Substitutions in an antibody Fv against a wheat pectinesterase inhibitor domain

The target is a pectinesterase inhibitor domain-containing protein from Triticum: MAEDLPRLSPQSALKMDQRKTAATTHFLASEGAAEADTWGLAKTAVLIGINLADDAIFDLTHGKILPEPKDKKAEAAMDACVKAYDKVGLAFAEASDELRARRYPAAKEEMASVAPLLQRCDGGLVKVGLPSPLPRYSADCLQTTIIGIAITNLVK

The starting Fv, with VH and VL each numbered sequentially: VH: EVQLLESGGGLVRPGGSLRLSCAASEFSVETSIMVWVRQAPGKGLEWVSAIRRAGSITYYADSVKSRFTISRDNSKNTLYLQMNSLRAEDTAVYYCARRLSKDVFSGFLWGRGTLVTVSS VL: QSVLTQPPSVSAAPGQKVAVSCSGSSSNIRSSYFSWYQQLPGTAPKLLIYDSNKRASGIPDRFSGSKSGTSATLGITGLQTGDEADYYCGTYDLSKGFLVFGGGTRLTVL

Predicted complex (target, then binder):
Amino acid sequence: MAEDLPRLSPQSALKMDQRKTAATTHFLASEGAAEADTWGLAKTAVLIGINLADDAIFDLTHGKILPEPKDKKAEAAMDACVKAYDKVGLAFAEASDELRARRYPAAKEEMASVAPLLQRCDGGLVKVGLPSPLPRYSADCLQTTIIGIAITNLVK
Amino acid sequence: EVQLLESGGGLVRPGGSLRLSCAASEFSVETSIMVWVRQAPGKGLEWVSAIRRAGSITYYADSVKSRFTISRDNSKNTLYLQMNSLRAEDTAVYYCARRLSKDVFSGFLWGRGTLVTVSS
Amino acid sequence: QSVLTQPPSVSAAPGQKVAVSCSGSSSNIRSSYFSWYQQLPGTAPKLLIYDSNKRASGIPDRFSGSKSGTSATLGITGLQTGDEADYYCGTYDLSKGFLVFGGGTRLTVL
């Protein structure tokens, strides 16, 4: 049996762990979140996930948040992370499309596929001696899936 | 069936402006990676601009930077390219394209194109 | 800087096979995936191959793609006169956020 989240209002589910991630802060600050219906909040969560993934790719490729790779193995691991975050963005995009089609189990399945992608990126960097390039982004993407799945479970 | 339909091309004088539209069907522009690509007469394909899925990040070729703006209207499911300060070398067929979804990193599907002619 | 190099032309007889090469420079390729497009005269580009070796919907299996390092190859077997077109390779550079195209290869079927 899958663990059930507590039966919370959508707004209460969003505040469950507001001390821990920028994703929770971004979601609570998003325009109209307090006034959206449950479906609209689920949609907002997946759009936040898309933005987080895009920001991670941009920071990986344009910011100075990681050292220059020292060899081809490190370069390959960093490239794999860029590809992993592209797939994270796709998972949230597919979840948005599934929400639009009212296929809620499929939307949750797409969001649930995010965690393994984050683990592949972080694990691959550890294997080549690099720190996780985006600890904020990994945690925020994971929290966004938890919030998005919880809200989707509340949609009729 | 065509999923992307460009419009708004035409004849314009140097220094003028045009806005191209790309109407999408069968998929959502809000959650898609989309690009503009142009092809001058008798020449190859030249990437012009890209917009990421959520629209917060946009990219431009150096040749059009500061003159062109990519945008979208999610309520109309339409991508735009605002082209200002047009030059003769901007004369081309302009295509919109979207990246395939699911397990795809490199493949794009194209519209039919719209001709922009910049001439005195 | 991001340059994909293709031969300007290739030719072969009907029924033969041909390969079209696409070479990236080592300074610009972070993507390991290539795409191929066919452009018949007067038409929009049509996707043939994505992610280096996967055929787009409706593309016959006589079209194939492969890659080695920063280079890609489009293979066409059983050439037909209708295959006469311009062929472009491309890659979406996730790290730079832009598409890169080769210069195109004109295939002539003699």
């Amino acid at each position: 049996m899958a663990e059930d989240l507590p039966r919370l209002s959508p707004q209460s589910a969003l505040k469950m762990d507001q001390r821990k991630t920028a994703a929770t802060t971004h979601f609570l600050a998003s325009e109209g979140a307090a006034e959206a219906d449950t479906w609209g909040l689920a949609k907002t969560a997946v759009l936040i996930g898309i933005n987080l993934a895009d920001d991670a790719i941009f920071d990986l490729t344009h910011g100075k948040i990681l050292p220059e790779p020292k060899d081809k193995k490190a370069e390959a691991a960093m490239d794999a992370c860029v590809k992993a975050y592209d797939k994270v963005g796709l998972a949230f995009a597919e979840a948005s499309d599934e929400l639009r089609a009212r296929r809620y189990p499929a939307a949750k399945e797409e969001m649930a596929s995010v965690a393994p992608l984050l683990q592949r990126c972080d694990g691959g960097l550890v294997k080549v001696g690099l720190p996780s390039p985006l600890p904020r982004y990994s945690a925020d993407c994971l929290q966004t899936t938890i919030i998005g799945i919880a809200i989707t479970n509340l949609v009729k | 069936e065509v999923q992307l339909l460009e419009s708004g091309g035409g004849l314009v004088r140097p220094g003028g402006s045009l806005r191209l539209s790309c109407a999408a069907s069968e998929f959502s522009v809000e959650t898609s990676i989309m690009v503009w690509v142009r092809q001058a007469p008798g020449k190859g394909l030249e990437w012009v601009s890209a917009i990421r899925r959520a629209g917060s990040i946009t990219y431009y070729a150096d040749s059009v930077k500061s003159r062109f703006t990519i945008s979208r209207d999610n309520s109309k499911n339409t991508l735009y390219l605002q082209m200002n300060s047009l030059r003769a070398e901007d004369t081309a067929v302009y295509y919109c394209a979207r990246r395939l979804s699911k397990d795809v990193f490199s493949g794009f599907l194209w519209g039919r194109g719209t001709l922009v002619t910049v001439s005195s | 800087q991001s340059v994909l190099t293709q031969p300007p032309s290739v030719s072969a007889a009907p029924g033969q096979k041909v390969a079209v090469s696409c070479s990236g420079s080592s300074s610009n390729i972070r993507s390991s995936y290539f795409s191929w497009y066919q452009q018949l005269p007067g038409t929009a580009p049509k996707l043939l191959i994505y992610d280096s070796n996967k055929r787009a919907s409706g593309i016959p299996d006589r079209f194939s793609g492969s890659k080695s390092g920063t280079s890609a190859t489009l293979g066409i077997t059983g050439l037909q006169t209708g295959d006469e077109a311009d062929y472009y390779c491309g890659t979406y550079d996730l790290s730079k956020g832009f598409l890169v195209f080769g210069g195109g290869t004109r295939l002539t079927v003699l």

Every structure and change in binding here is a computer prediction, not a measurement.

1. In the starting design, our first reference, VH Arg53 forms a salt bridge with target Asp86 and lies against Gly89 and Leu90, while VH Phe105 rests on target Lys83, Asp86 and Lys87. The claim is that VH R53Q with VH F105L makes a better predicted binder. Agree or disagree? Disagree: it is predicted to bind far worse. No reliable pose emerges, so we cannot inspect new contacts, but removing a positive charge beside target Asp86 is a plausible cause.

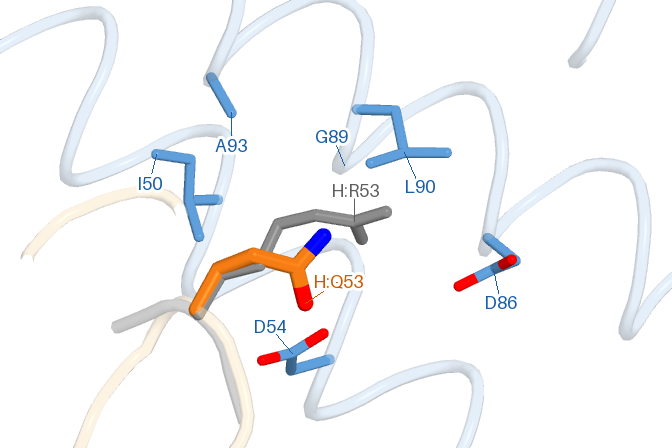
VH R53Q near target Asp54, Asp86 and Leu90, with the old side chain gray, the new one orange and target residues blue. Here and below, any dashes link polar atoms that lie close in one sampled model; the discussion ignores those that don't recur across predictions.

2. VH Ile57 sits against target Asp54 and Phe58, and VL Ser31 grazes target Lys83. If VH I57R and VL S31N were the only differences, would binding remain the same? No, it is predicted to increase, and this mutant becomes the reference. VH Arg57 keeps the contact with target Phe58 and pairs with Asp55, while VL Asn31 brushes target Asp79 and Val82. The new salt bridge may help, although some nearby contacts are lost and either substitution could be responsible.

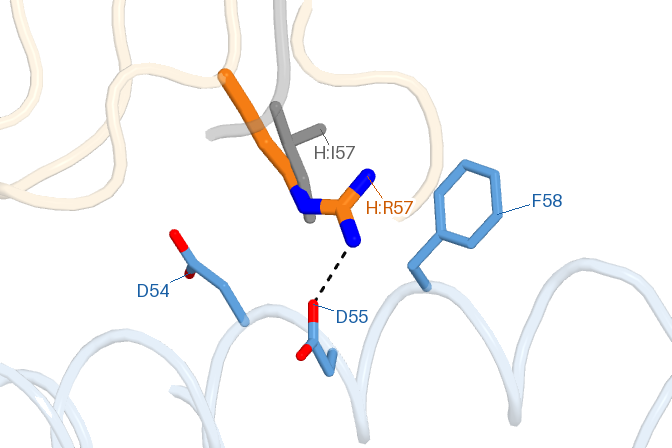
VH I57R beside target Asp54, Asp55 and Phe58.

3. Salt bridges join VH Glu30 to target Lys43 and Arg100, VH Asp103 to target Lys87, and VL Arg30 to target Asp79. Does a mutant with VH E30R, VH D103E and VL R30P hold on more tightly? Seemingly not; its predicted grip loosens. The Fv adopts a different pose, with VH Arg30 on target Phe58, the VL Pro30 backbone hydrogen-bonded to target Lys43, and VH Glu103 lacking a steady partner. Reversing a charge that faces a basic patch probably disfavors the original arrangement.

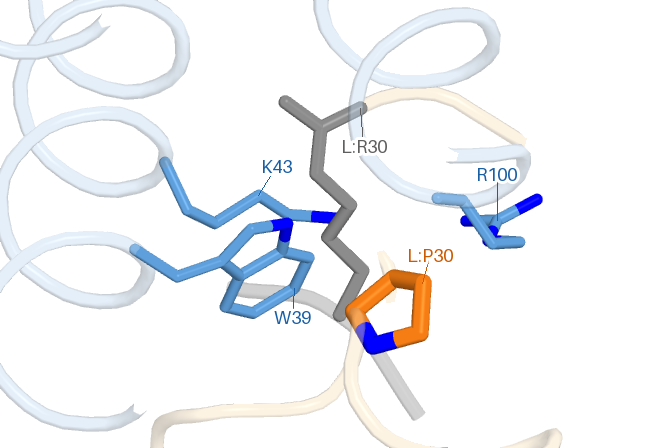
VL R30P near target Trp39, Lys43 and Arg100, with the old binder laid onto the new pose.

4. VH Ser28 hydrogen-bonds to target Arg100, VH Asp103 pairs with target Lys87, and VL Leu94 lies on target Val82 and Asp86. How would binding shift with VH S28T, VH D103S and VL L94R? It is predicted to weaken. VH Thr28 preserves the hydrogen bond, but VH Ser103 only skims target Asp86, and VL Arg94 rests on target Thr61 instead. The lost salt bridge and the lost leucine packing are both likely costs.

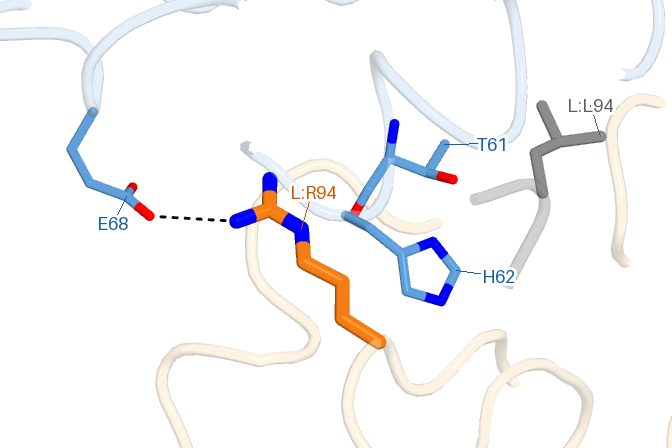
VL L94R near target Thr61, His62 and Glu68, with the old binder laid onto the new pose.

5. VH Glu30 pairs with target Lys43 and Arg100, VH Thr31 touches target Ala93 and hydrogen-bonds to Asp97, and VL Leu94 covers target Val82 and Asp86. Suppose someone says that VH E30Y, VH T31V and VL L94F improve predicted binding. Do you agree? You should disagree, as the computed binding is far worse. VH Tyr30 hardly reaches target Ala93, VH Val31 has no lasting contact, and VL Phe94 retains target Val82. Giving up the polar interactions of the first VH loop probably accounts for much of the loss.

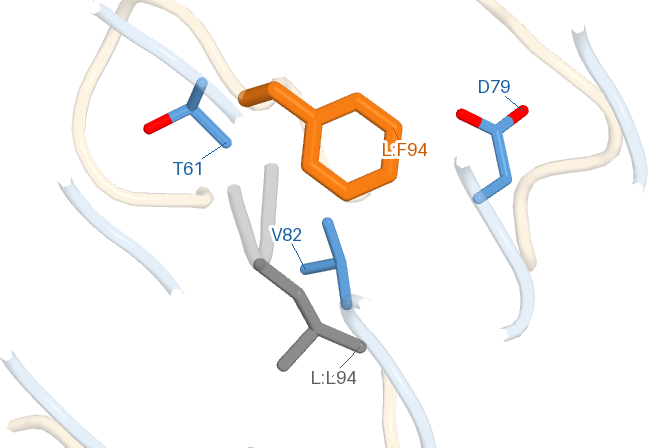
VL L94F near target Thr61, Asp79 and Val82, with the old binder laid onto the new pose.

6. VH Glu30 bridges to target Lys43 and Arg100, VH Arg99 to target Asp86, and VL Arg30 to target Asp79. With only VH E30F, VH R99K and VL R30Y changed, would binding stay the same? No, predicted binding falls sharply, and the mutant cannot be placed with confidence. Neutral aromatic rings cannot form salt bridges, and lysine may not reproduce arginine's geometry, so any of the three could contribute.

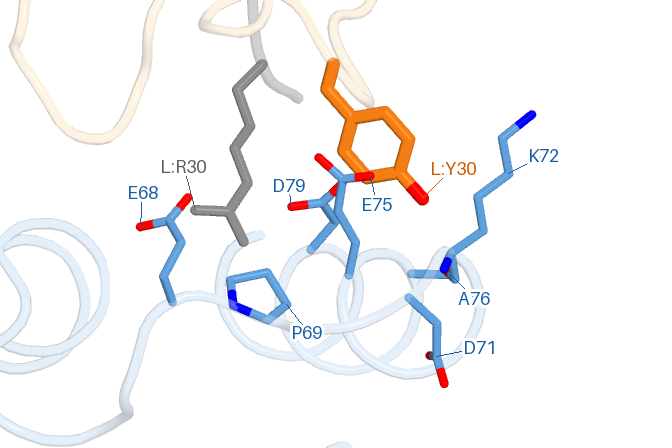
VL R30Y near target Lys72, Glu75 and Asp79, with the mutant laid onto the earlier design's pose.

7. VH Arg53 pairs with target Asp86 and lies along Ile50, Gly89 and Leu90. VH Phe105 covers target Lys83, Asp86 and Lys87, and VL Tyr33 also meets that Lys83. Do VH R53K, VH F105Y and VL Y33F give a tighter hold? Apparently not; the modelled grip is much looser, and no dependable pose exists to explain why. Every charge is preserved, so perhaps the site needs arginine's flat, hydrogen-bonding guanidinium group, though the aromatic substitutions may matter too.

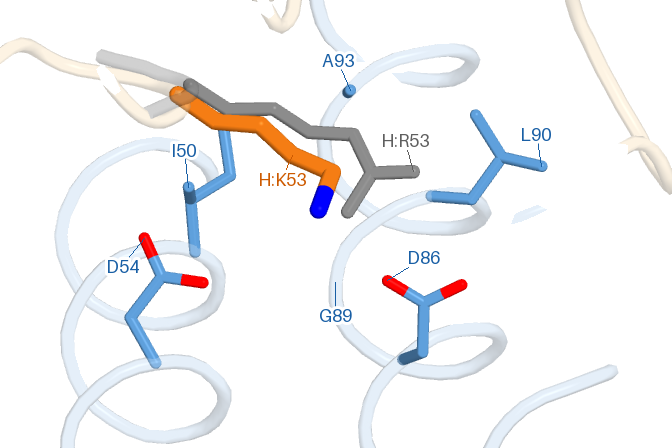
VH R53K among target Ile50, Asp54, Asp86 and Leu90.

8. VH Arg57 engages target Asp55 and Phe58, VH Lys102 just reaches target Leu90 and Glu94, and VH Phe105 lies across target Lys83, Asp86 and Lys87. What would VH R57I, VH K102S and VH F105E do to binding? It is predicted to strengthen, making this mutant the reference. The restored VH Ile57 rests on target Asp54 and Phe58, VH Ser102 stays peripheral, and VH Glu105 lies against target Lys83. The VH Arg53 backbone also regains a hydrogen bond to target Asp54. An acid beside lysine plausibly helps, as may the resettled second VH loop, but we cannot separate the effects.

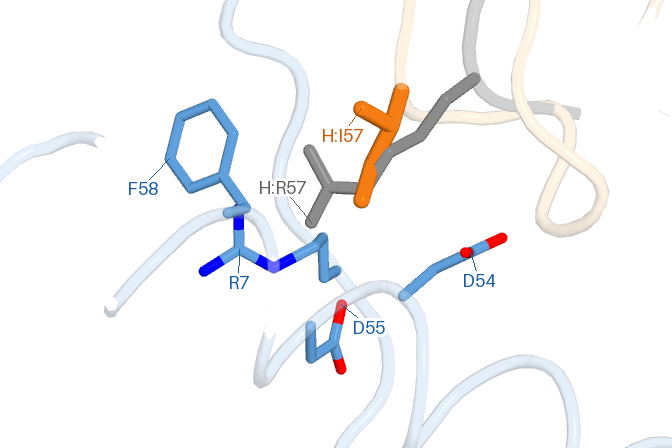
VH R57I beside target Asp54, Asp55 and Phe58.

9. VH Arg52 touches target Ile57 and forms salt bridges with Asp54 and Asp86. VH Ser102 grazes target Leu90 and Glu94, and VL Phe98 has no regular contact. The claim is that VH R52L, VH S102K and VL F98N improve predicted binding. Agree or disagree? Agree: the mutant is predicted to bind better and becomes the reference. VH Leu52 leans on target Asp54, VH Ala54 gains contact with target Ile50, VH Lys102 remains marginal and VL Asn98 has no steady partner. The contacts do not readily explain a gain despite lost salt bridges. Possibly VH Arg53 and VH Arg99 already supply enough positive charge around target Asp86.

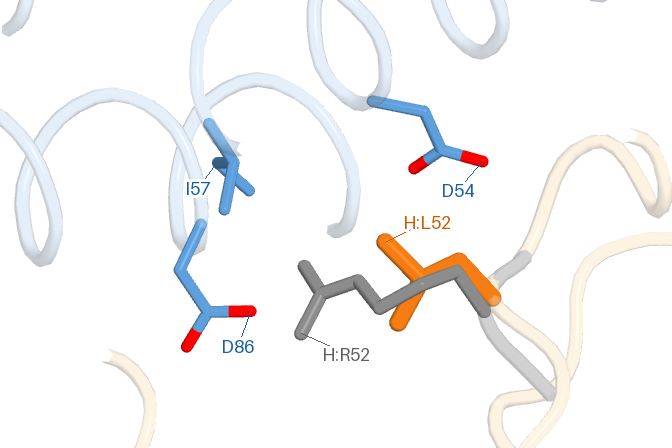
VH R52L near target Asp54, Ile57 and Asp86.

10. VH Thr31 meets target Ile50 and Ala93, while VH Ala54 nestles against target Ile50, Asn51 and Asp54, its backbone hydrogen-bonded to that aspartate. If VH T31V and VH A54L were the only differences, would binding hold steady? No, it is expected to drop greatly. VH Val31 keeps the same neighbors, but VH Leu54 extends to target Leu47 and loses Asp54. VH Arg53 also loses target Leu90 and its hydrogen bond to the Asp86 backbone. This suggests that leucine's bulk displaces a closely fitted loop.

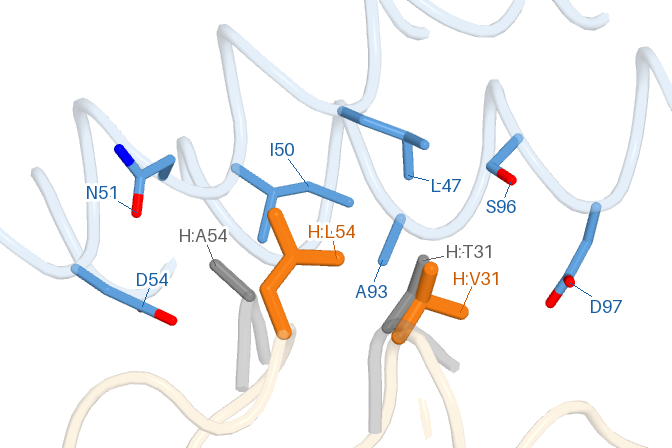
VH T31V and VH A54L near target Leu47, Ile50, Asn51, Asp54 and Ala93.

11. VH Arg53 holds target Asp86, its backbone and that of VH Ala54 hydrogen-bond to target Asp54, and VH Lys102 brushes target Glu94. Does the mutant with VH R53H, VH A54T and VH K102H grip more tightly? Seemingly not; its predicted hold is far weaker, and its pose is uncertain. A shorter, mostly neutral histidine probably cannot replace the arginine, and a branched threonine may crowd the target helix.

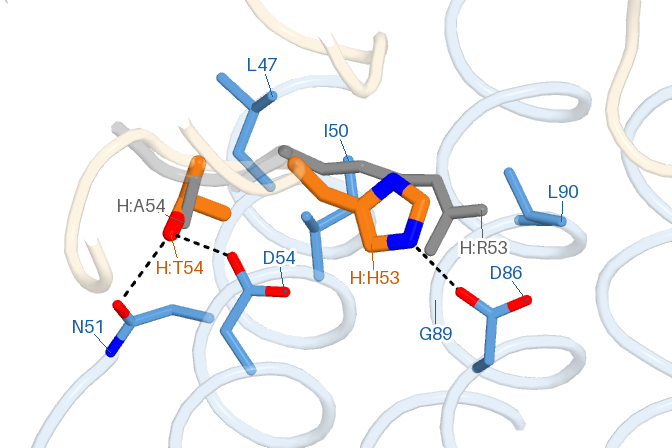
VH R53H and VH A54T near target Ile50, Asn51, Asp54 and Asp86.

12. VH Ala54 fits against target Ile50, Asn51 and Asp54, VH Lys102 skims target Glu94, and VL Ser27 has no consistent contact. How would binding respond to VH A54S, VH K102T and VL S27I? It is predicted to stay about the same, so the reference stands. VH Ser54 keeps alanine's contacts and adds a hydrogen bond to target Asp54, while VH Thr102 and VL Ile27 make little or no contact. Serine seems small enough to fit, and its new bond may merely repay the cost of shedding water.

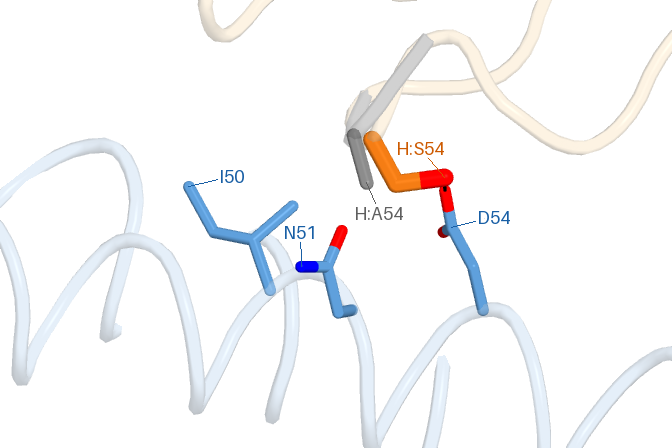
VH A54S beside target Ile50, Asn51 and Asp54.

13. VH Thr31 lies on target Ile50 and Ala93, VH Leu52 on target Asp54, and VH Lys102 just within reach of target Glu94. Would you agree that VH T31V, VH L52R and VH K102S make a better predicted binder? The prediction disagrees: binding is far worse. VH Val31 keeps its packing and VH Ser102 remains peripheral. VH Arg52 recovers salt bridges to target Asp54 and Asp86, yet VH Ala54 loses target Asn51 and Asp54, backbone hydrogen bond included. Arginine may spoil the loop's fit, though valine, present in other mutants that fare badly, is also suspect.

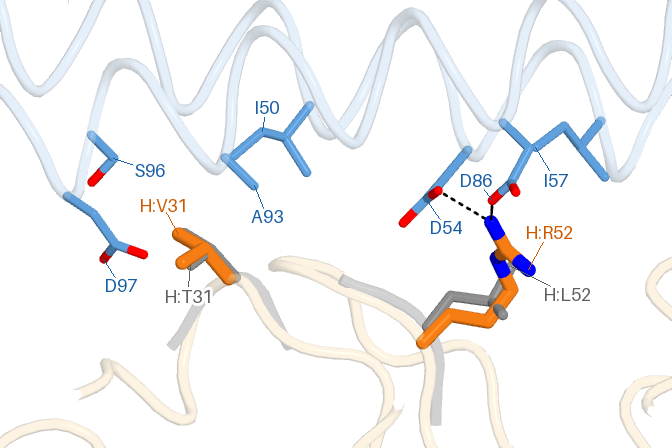
VH T31V and VH L52R near target Ile50, Asp54, Asp86 and Ala93.

14. VH Glu30 pairs with target Lys43 and Arg100 and touches Leu47, while VL Lys96 scarcely meets target His62. If only VH E30Y and VL K96Q were introduced, would binding be unchanged? No, computed binding decreases steeply. VH Tyr30 still touches target Leu47 and hydrogen-bonds to Lys43, but the salt bridges vanish, as does one between VH Glu105 and target Lys83. VL Gln96 has no steady contact. Since the lysine it replaces is so marginal, the missing acid is the likelier cause.

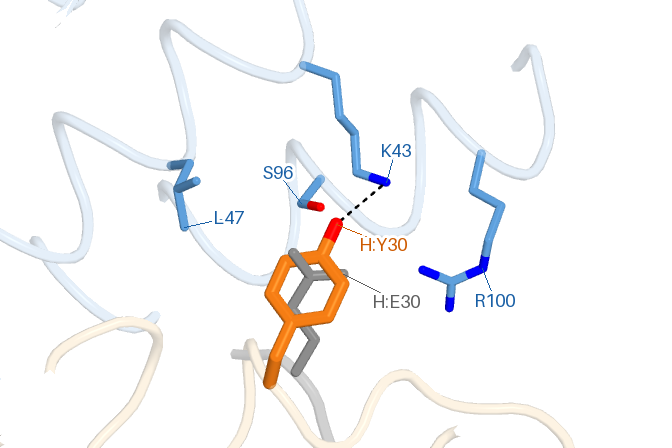
VH E30Y near target Lys43, Leu47 and Arg100.

15. VH Leu52 rests on target Asp54, VH Glu105 forms a salt bridge with target Lys83, and VL Ser27 has no stable partner on the target. Do VH L52R, VH E105I and VL S27D tighten the hold? It seems not; the predicted grip loosens greatly. VH Arg52 pairs with target Asp54 and touches Ile57, VH Ile105 meets target Lys83 without a charge to offer, and VL Asp27 grazes target Lys72. Losing the glutamate and restoring the arginine may both hurt.

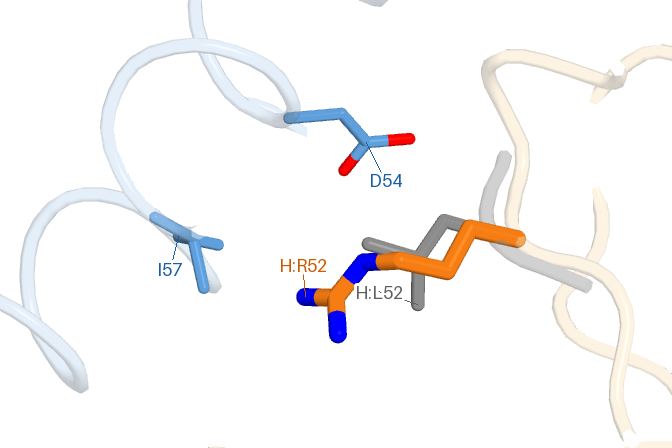
VH L52R beside target Asp54 and Ile57.

The best design overall is mutant 9, predicted to bind far better than the start, with a confidently modelled interface. It carries VH R52L, VH F105E, VL S31N and VL F98N: VH: EVQLLESGGGLVRPGGSLRLSCAASEFSVETSIMVWVRQAPGKGLEWVSAILRAGSITYYADSVKSRFTISRDNSKNTLYLQMNSLRAEDTAVYYCARRLSKDVESGFLWGRGTLVTVSS VL: QSVLTQPPSVSAAPGQKVAVSCSGSSSNIRNSYFSWYQQLPGTAPKLLIYDSNKRASGIPDRFSGSKSGTSATLGITGLQTGDEADYYCGTYDLSKGNLVFGGGTRLTVL

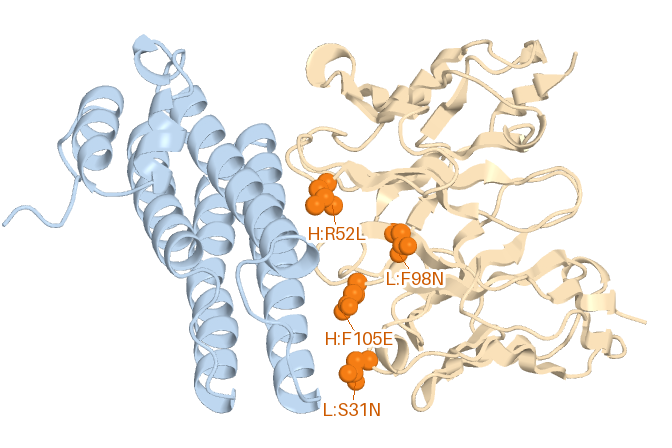
The final complex, with the target pale blue, the binder pale orange and side chains that differ from the start as orange spheres.

So what does this helical surface want from a binder? Because substitutions always come in groups here, each preference is an inference. The predictions favor well-placed complementary charges: glutamate at VH 30 for target Lys43 and Arg100, arginines at VH 53 and VH 99 for target Asp86, and glutamate at VH 105 for target Lys83. They also favor a close fit around target Ile50 and Asp54, with threonine at VH 31, leucine at VH 52 and a small alanine or serine at VH 54. Leucine at VL 94 suits target Val82, and either isoleucine or arginine at VH 57 can cover target Phe58, while VH 102 lies at the rim and appears tolerant.

The predictions argue against an aromatic or basic residue at VH 30, replacing VH Arg53 even with lysine, adding bulk at VH 54, and returning arginine to VH 52. An extra salt bridge appears to be worth little if the loop around it no longer sits snugly on the target.